Design review: a nanobody against a YgiT-type zinc finger protein from Paenibacillus

This site asks a binder to solve two problems at once. Its middle is greasy, with phenylalanines, a methionine, a valine and small alanines that reward close packing. Around that middle sit lysines and an arginine, with a few acids among them, and these charges are costly to bury without a partner. Exposed backbone on the target's strands and loops also offers hydrogen bonds to a binder that can reach it. A good binder has to fill the greasy middle, answer the charges at the rim and pair with the backbone, all from three short loops.

The target, a YgiT-type zinc finger protein that may be shown here as a single domain: MSYSVATIGKDSEGLMRKSRAKCECGSSAELQYKAKLGRFGIHKVTVFNVPVYSCNGCGNSFMNGSDAKKFAKRIEDAVKSNLIEINFD

The binder is a nanobody, numbered sequentially along the chain shown. The starting design: QVQLQESGGGLVQAGGSLRLSCAASGNTFSRNWDGWYRQAPGKEREFVAAIYRGGETDYADSVKGRFTISRDNAKNTVYLQMNSLKPEDTAVYYCASDFPEYWGQGTQVTVSS

Folding the sequences together gives this model.
Amino acid sequence: MSYSVATIGKDSEGLMRKSRAKCECGSSAELQYKAKLGRFGIHKVTVFNVPVYSCNGCGNSFMNGSDAKKFAKRIEDAVKSNLIEINFD
Amino acid sequence: QVQLQESGGGLVQAGGSLRLSCAASGNTFSRNWDGWYRQAPGKEREFVAAIYRGGETDYADSVKGRFTISRDNAKNTVYLQMNSLKPEDTAVYYCASDFPEYWGQGTQVTVSS
């Protein structure tokens, strides 16, 4: 019997992302891939397939540190290239 | 939703120091990323400093060693300590939160020679 494992991908340092992470509220958060809007000055950029941990307890979302750095850089680069939609990877 | 309010800007002599504050209201449990950007007249808004979940920090090369970002989670406030200020640091300083998705209205910093 085969089963599906929650989506697990590599972060910007090449490390496998855990399928769950501990939220600051104390509850477990699950890795999901979502679209997120970034803003840079007057510019808006939609980023698809962003790895986000969504907390079942408090409802907050967060990213690990390396992904957060990459997201910020991707937004800045997209604005320089006059792009309004990009993929995270 | 998160609402951000900067304070602490003003006029300061070159070589002086200034501490900016960014008070956040709204969801206080999702402190993934907080940062400071600045925009001088006629220039594009540029990255200054960031603090990530877990406390790691990052700085633009032009401010490393002079500026320090910090966060007080109990007060939902992020600070930018600016030391050894130069006229080139003159700009409107904006705080941002959540990668950034939320922005404050900006506070003016003017460094006179």

Every structure here is computed, and so is every outcome: each shift in binding is read from how a structure prediction model scores the modelled interface, and nothing has been measured.

In the starting model, Phe99 in CDR3 covers the target's Lys36, Met63, Ala68 and Phe71. Beside it, the backbone of Pro100 hydrogen-bonds with the backbone of the target's Arg39, and framework Trp103 packs on Arg39 and Phe40. In CDR1, the side chains of Ser30 and Asn32 hydrogen-bond to target backbone around Ser61 and Met63. In CDR2, Tyr52 lies on Ala68 and Lys69, Arg53 pairs with Glu24, and Glu56 pairs with Lys69.

The first variant carries three substitutions: tyrosine in place of Trp33, aspartate in place of Glu56 and tryptophan in place of Phe99. Trp33, in CDR1, has only glancing contact with the target's Ala72; Glu56 holds its salt bridge to Lys69; Phe99 fills the greasy patch. The complex formed by the target and the binder bearing all three is likely tighter than with the starting design, so this variant becomes the incumbent. Tyr33 now packs properly on Ala72, and Trp99 keeps Lys36, Met63 and Phe71 while adding Val52 and Ser61. Asp56 makes no steady contact, perhaps because its side chain is shorter than glutamate's. The gain belongs to the set and cannot be divided among its members.

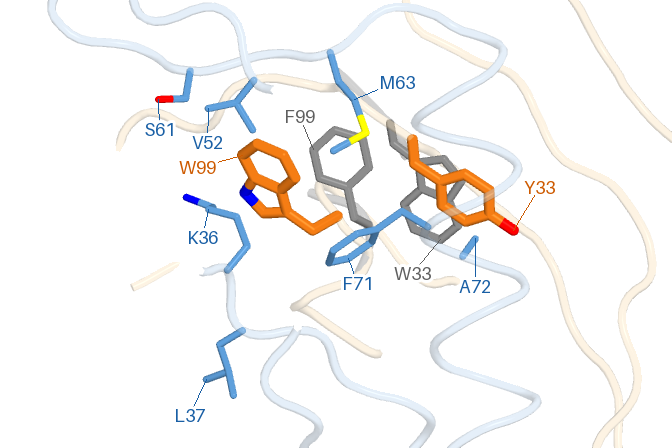
Tyrosine in place of Trp33 and tryptophan in place of Phe99, with the old side chains in gray, the new ones in orange and the target's residues, including Lys36, Met63, Phe71 and Ala72, in blue. Here and below, any dashes link polar atoms that lie close in one sampled model; a bond that most other predictions lack is treated as absent in the text.

The next variant puts valine in place of Asn32, valine in place of Arg53 and aspartate in place of Trp99. In the incumbent, Asn32 hydrogen-bonds to the backbone of Ser61 and Met63 and packs on Phe62, Arg53 pairs with Glu24 and also lies on Phe62, and Trp99 covers the greasy patch. The three together — predicted call: far worse. The incumbent stands. The model does not settle on a reliable placement for this complex, so there are no new contacts to read. A likely contributor is the acid at position 99, a charged group facing a surface that favors aromatic packing, but the three changes are not separated.

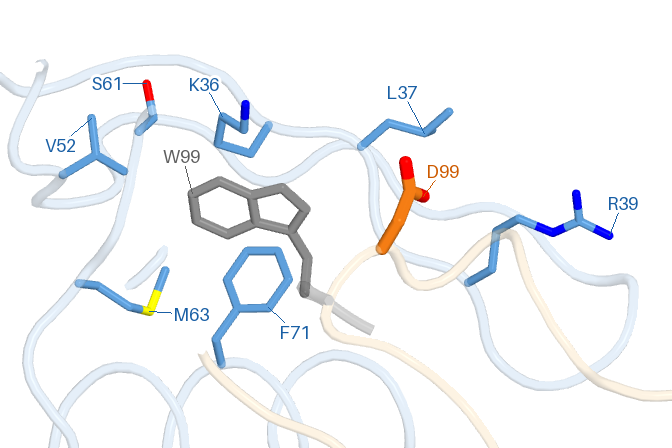
Aspartate in place of Trp99, laid onto the earlier design's pose, near the target's Lys36, Val52, Met63 and Phe71.

Threonine in place of Arg53 is a single substitution in CDR2, at the residue that pairs with the target's Glu24 and packs on Phe62. With the incumbent as the baseline, it is predicted to lower affinity for the target, and it is not kept. The binding pose is again uncertain. Threonine is short and uncharged, so it probably cannot replace arginine's pairing with Glu24.

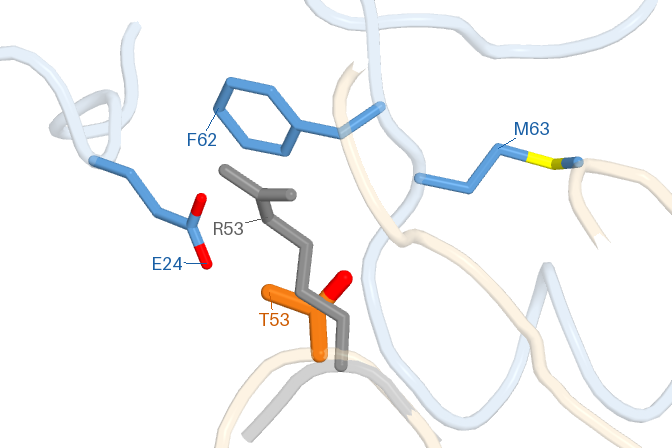
Threonine in place of Arg53, near the target's Glu24, Phe62 and Met63.

Leucine in place of Tyr33 tests the CDR1 residue that rests on the target's Ala72. If it is introduced into the binder, binding to the target is expected to weaken, and the incumbent is unchanged. No dependable pose emerges. Leucine is greasy enough for an alanine surface, which suggests that the aromatic ring or hydroxyl of tyrosine matters here beyond simple hydrophobicity.

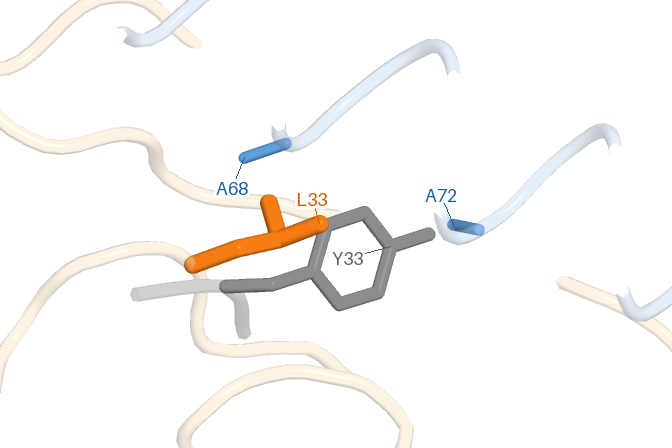
Leucine in place of Tyr33, near the target's Ala68 and Ala72.

Asparagine in place of Pro100 falls in CDR3, where the proline's backbone hydrogen-bonds with that of Arg39 and its ring packs on Ala72. For this substitution, the model expects binding to fall a long way. The incumbent remains, and the variant's placement is too uncertain to show which contacts survive. Proline is rigid and nonpolar; asparagine is neither, and losing one or both properties is a plausible cause.

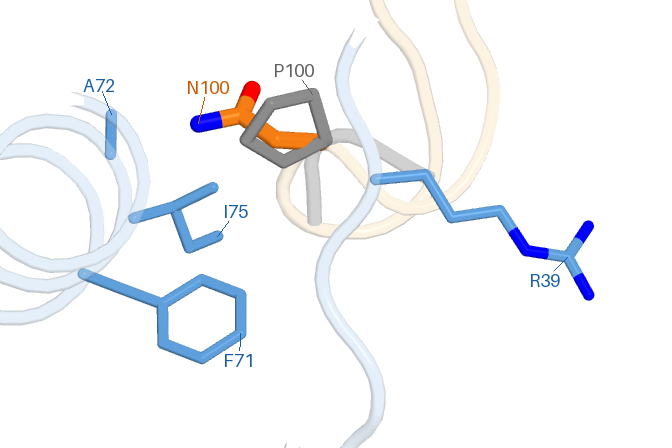
Asparagine in place of Pro100, near the target's Arg39, Phe71, Ala72 and Ile75.

Two substitutions come next: histidine in place of Arg31 and phenylalanine in place of Trp99. Arg31, in CDR1, makes no steady contact with the target, while Trp99 packs on Lys36, Val52, Ser61, Met63 and Phe71. In the predictions, this variant behaves as a far better binder than the incumbent and takes its place. His31 still has no steady contact, and Phe99 covers the same five target residues as the tryptophan did. Nearby, Asn32 now packs on Met63 but gives up its hydrogen bond to the backbone of Ser61, and Arg53 hydrogen-bonds to the backbone of Lys22. These shifts are modest beside the size of the gain, and the credit cannot be split between the two changes.

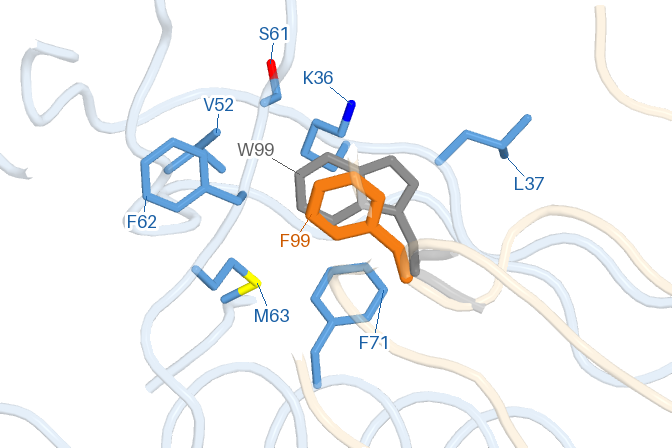
Phenylalanine in place of Trp99, near the target's Lys36, Val52, Ser61, Met63 and Phe71.

Another triple follows: leucine in place of Ser30, asparagine in place of Asp98 and leucine in place of Pro100. Ser30 packs on the target's Asn60 and hydrogen-bonds to the backbone of Ser61; Asp98 only grazes Ser61; Pro100 has its backbone pairing with Arg39 and its packing on Ala72. The complex formed by the target and this binder is likely looser than with the incumbent, which is retained. Leu100 keeps the backbone pairing and reaches Ile75 as well as Ala72, but Leu30 and Asn98 have no steady contact. Asn32 loses its hold on Met63, and Phe99 leaves Lys36 while gaining Ala68. Leucine at position 30 cannot form the side-chain hydrogen bond that serine made, which may be part of the cost.

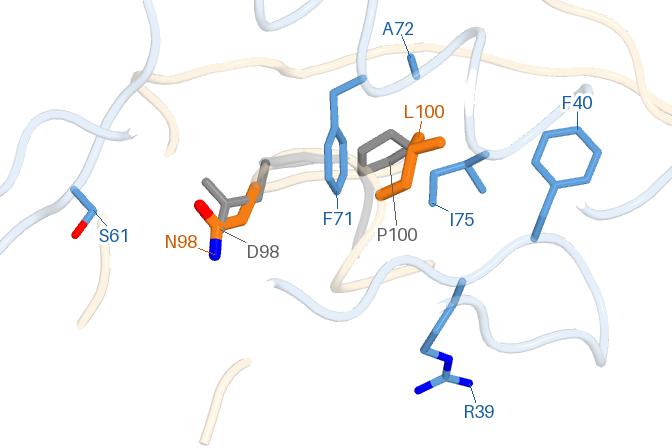
Leucine in place of Pro100 and asparagine in place of Asp98, near the target's Arg39, Ser61, Ala72 and Ile75.

The following variant has threonine in place of Ser30, glutamine in place of Tyr33 and leucine in place of Phe99. These positions hold, in turn, the hydrogen bond to Ser61, the packing on Ala72 and the center of the greasy patch. The trio — predicted call: far worse. It is set aside. Thr30 has just a light touch on Ser61, Gln33 skims Ala68, Lys69 and Ala72, and Leu99 retains Met63 and Phe71 but loses Lys36, Val52 and Ser61. Contact thins at all three positions, and the loss of two aromatic rings fits that picture, though no single change can be blamed.

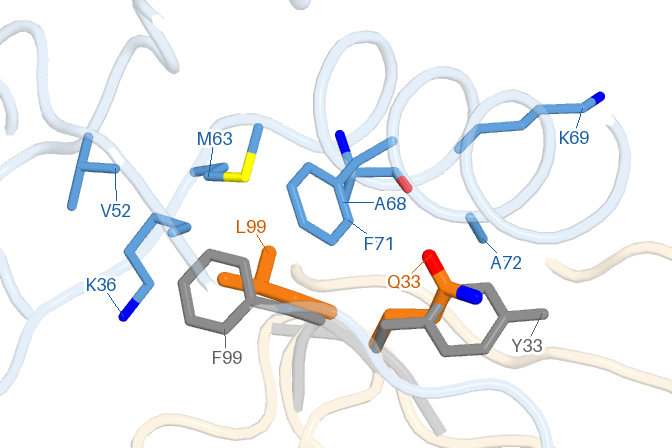
Leucine in place of Phe99 and glutamine in place of Tyr33, near the target's Lys36, Met63, Phe71 and Ala72.

Tyrosine in place of Phe29 changes a CDR1 residue at the edge, which lightly touches the target's Glu24 and Asn60. With the incumbent as the baseline, this substitution is predicted to keep affinity for the target about where it was, so the incumbent carries on without it. Tyr29 touches only Asn60, and lightly. A residue with so little contact probably has little influence.

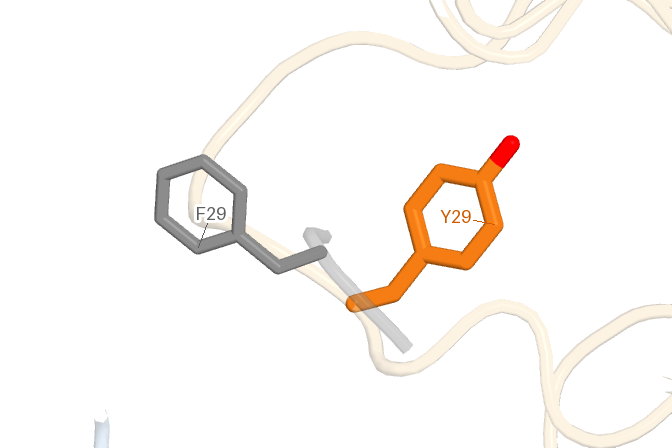
Tyrosine in place of Phe29, with the old binder laid onto the new pose and no target residue close enough to be drawn.

Serine in place of Glu101 sits late in CDR3, where the glutamate lightly touches the target's Leu37 and Arg39. If this substitution is introduced into the binder, binding to the target is predicted to improve, and the variant becomes the new incumbent. Ser101 has the same light contacts with the same two residues. The contacts therefore do not explain the gain, which is surprising given that an acid beside an arginine would usually be thought helpful.

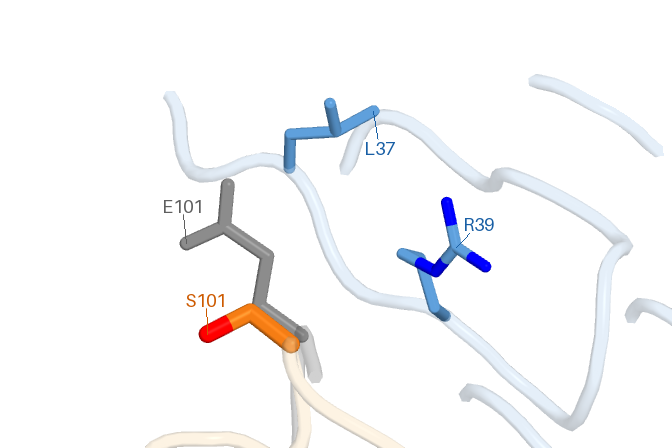
Serine in place of Glu101, near the target's Leu37 and Arg39.

Tryptophan in place of Tyr33 is paired with methionine in place of Phe99. Tyr33 packs on Ala72, and Phe99 now packs on Lys36, Ser61, Met63 and Phe71. For this pair, the model expects binding to fall steeply, and the incumbent is kept. The pose cannot be trusted in detail. Methionine is greasy but has no ring, so weaker packing in the patch is one possible reason; the tryptophan's share is unknown.

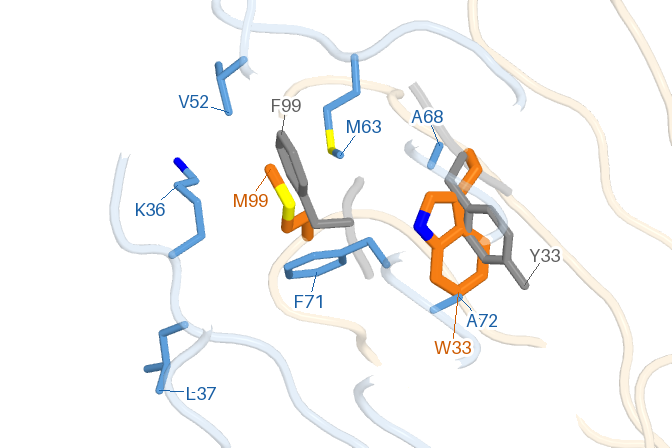
Methionine in place of Phe99 and tryptophan in place of Tyr33, near the target's Lys36, Met63, Phe71 and Ala72.

Methionine in place of Pro100 returns to the CDR3 residue that joins Arg39 through its backbone and packs on Ala72. In the predictions, this variant behaves as a badly compromised binder, and the incumbent holds. Yet Met100 keeps the backbone pairing and packs on Phe40, Ala72 and Ile75, a wider footprint than proline's. Elsewhere, framework Glu44 loses its salt bridge to Lys80 and Trp103 loses Gly41, while Asn32, Tyr37 and Phe99 each pick up a contact. Proline's rigidity, which a flexible methionine lacks, may be what is missing.

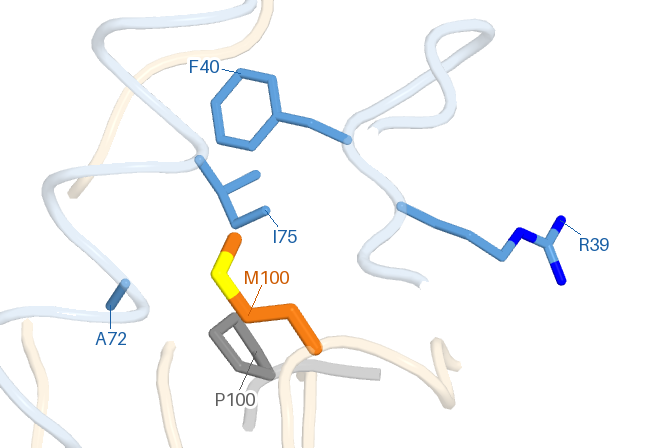
Methionine in place of Pro100, near the target's Arg39, Phe40, Ala72 and Ile75.

Histidine in place of Tyr52 comes together with lysine in place of Pro100. Tyr52, in CDR2, lies across the target's Ala68 and Lys69, and Pro100 has the role just described. The complex formed by the target and this binder is likely far looser than with the incumbent, which stays. No clear pose is available. Lysine adds a positive charge to a surface already rich in lysines, a plausible penalty, but the histidine may contribute too.

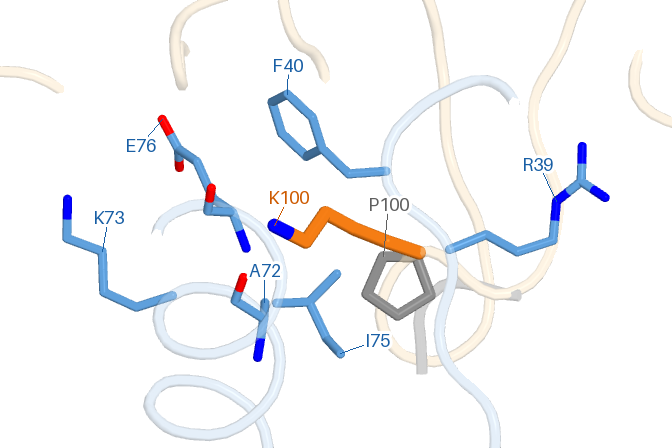
Lysine in place of Pro100, laid onto the earlier design's pose, near the target's Arg39, Phe40, Ala72 and Glu76.

Serine in place of Asp58 is combined with valine in place of Phe99. Asp58, in CDR2, forms a salt bridge with the target's Lys69 and packs against it, while Phe99 fills the patch. The pair — predicted call: far worse. Neither change is adopted, and the modelled placement is unreliable. Serine has no charge to offer Lys69, and valine is much smaller than phenylalanine, so either could hurt.

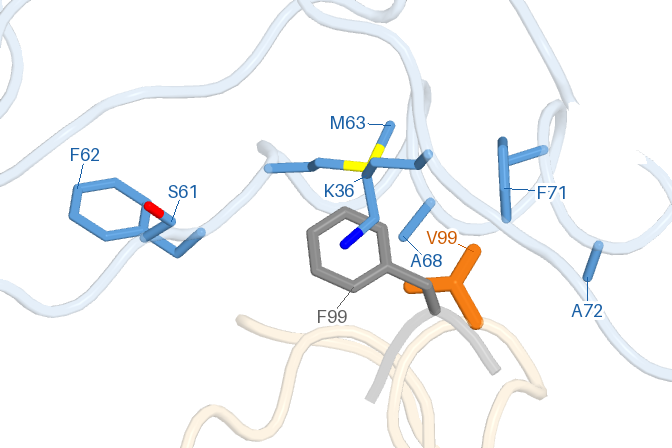
Valine in place of Phe99, near the target's Lys36, Ser61, Met63 and Phe71.

Arginine in place of His31, tyrosine in place of Phe99 and lysine in place of Pro100 are made together. His31 now packs on the target's Glu24; Phe99 and Pro100 hold their usual contacts. With the incumbent as the baseline, the trio is predicted to lower affinity for the target severely, and the incumbent survives. The pose is too unsure to interpret. Two of the three changes add positive charge near a largely basic surface, which may contribute, but nothing here isolates an effect.

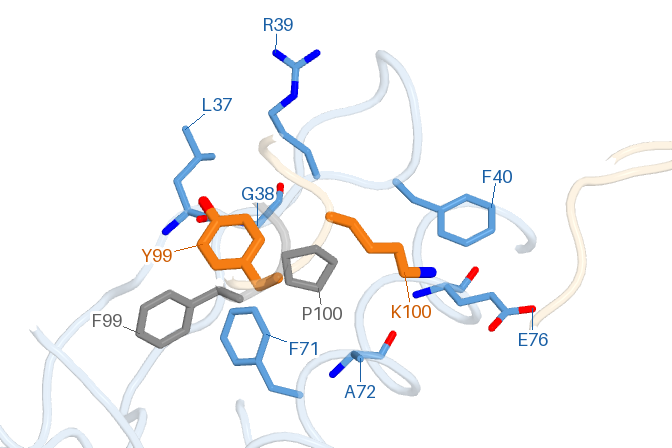
Tyrosine in place of Phe99 and lysine in place of Pro100, laid onto the earlier design's pose, near the target's Arg39, Phe40, Phe71 and Ala72.

Isoleucine in place of Arg53 revisits CDR2. In the incumbent, Arg53 hydrogen-bonds to the backbone of Lys22 and packs on Phe62. If this substitution is introduced, binding to the target is expected to weaken greatly, and the incumbent is untouched. Ile53 still packs on Phe62 and adds Asn64, while Asn32 regains a hydrogen bond to the backbone of Ser61 and Phe99 gains Val52. What isoleucine cannot supply is the polar link to Lys22, the likeliest loss.

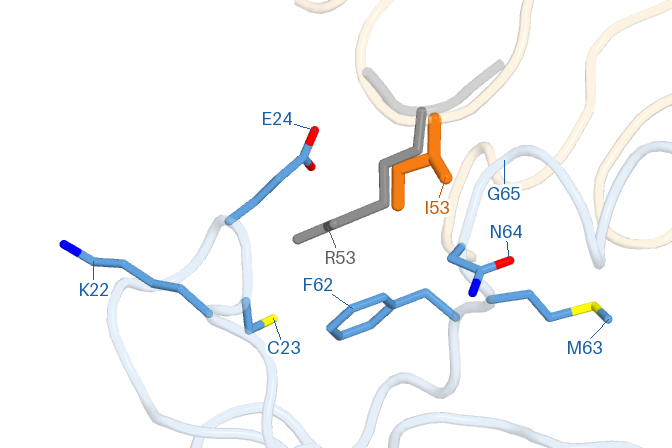
Isoleucine in place of Arg53, near the target's Lys22, Glu24, Phe62 and Asn64.

Arginine in place of Tyr33 changes the residue resting on Ala72. For this substitution, the model expects binding to fall, and the incumbent is not replaced. Arg33 packs on Ala68 as well as Ala72, so a wider footprint does not rescue it. A charged, flexible chain is probably a poorer match for these alanines than an aromatic ring.

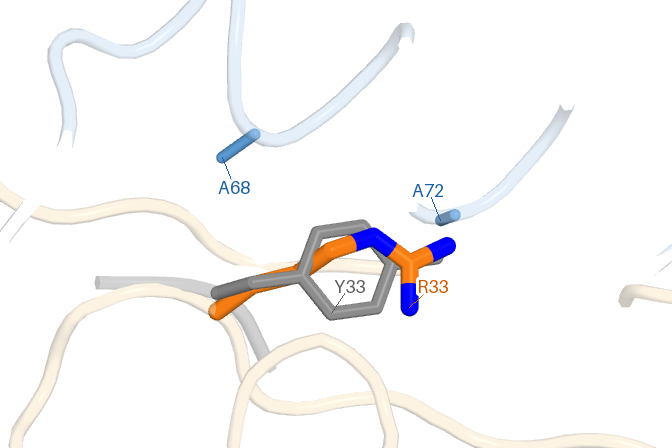
Arginine in place of Tyr33, near the target's Ala68 and Ala72.

The best design overall is therefore the one that took the lead with Ser101. It differs from the start by His31, Tyr33, Asp56 and Ser101, with Phe99 back to its original identity, and it is predicted to bind far more tightly than the start. Confidence in its modelled interface is moderate. Its sequence: QVQLQESGGGLVQAGGSLRLSCAASGNTFSHNYDGWYRQAPGKEREFVAAIYRGGDTDYADSVKGRFTISRDNAKNTVYLQMNSLKPEDTAVYYCASDFPSYWGQGTQVTVSS

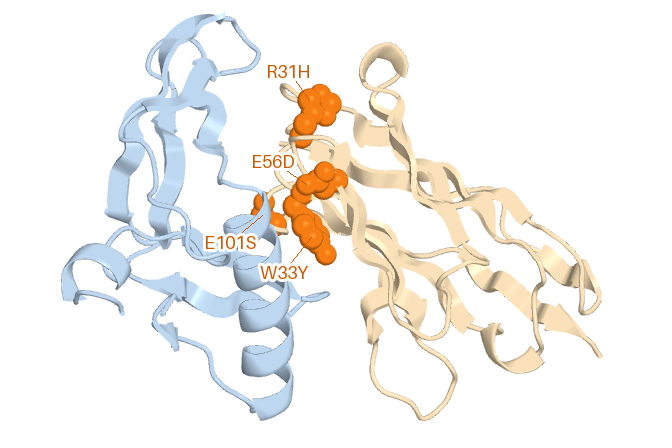
The whole final complex, with the target in pale blue, the binder in pale orange and the side chains that differ from the start shown as orange spheres.

What this target wants, as far as the predictions go, is an aromatic, rigid center with polar anchors around it. Position 99 favors phenylalanine over the patch formed by Lys36, Ser61, Met63 and Phe71. Tryptophan was workable there, but aspartate, leucine, methionine, valine and tyrosine all appeared in variants that fell far behind, always alongside other changes. Position 100 favors proline: asparagine and methionine each failed badly alone, and leucine and lysine did poorly in company. Keeping the backbone pairing with Arg39 was not enough. Position 33 favors tyrosine against Ala72, since leucine and arginine each cost binding by themselves.

Position 53 favors arginine, whose charge and polar reach meet Glu24 or the backbone of Lys22; threonine and isoleucine both lost ground alone. Asp58 facing Lys69, Tyr52 over Ala68 and Lys69, and Asn32 near Met63 look worth keeping, though each was changed only in combination. Serine is favored over glutamate at position 101 for reasons the contacts do not reveal, and histidine at 31 has support only as part of a pair. Position 29 seems tolerant. The predictions favor avoiding flexible chains at 100, non-aromatic ones at 33 and 99, and uncharged ones at 53. They also warn against judging a substitution by its number of contacts, because several variants gained new ones and were still predicted to bind worse.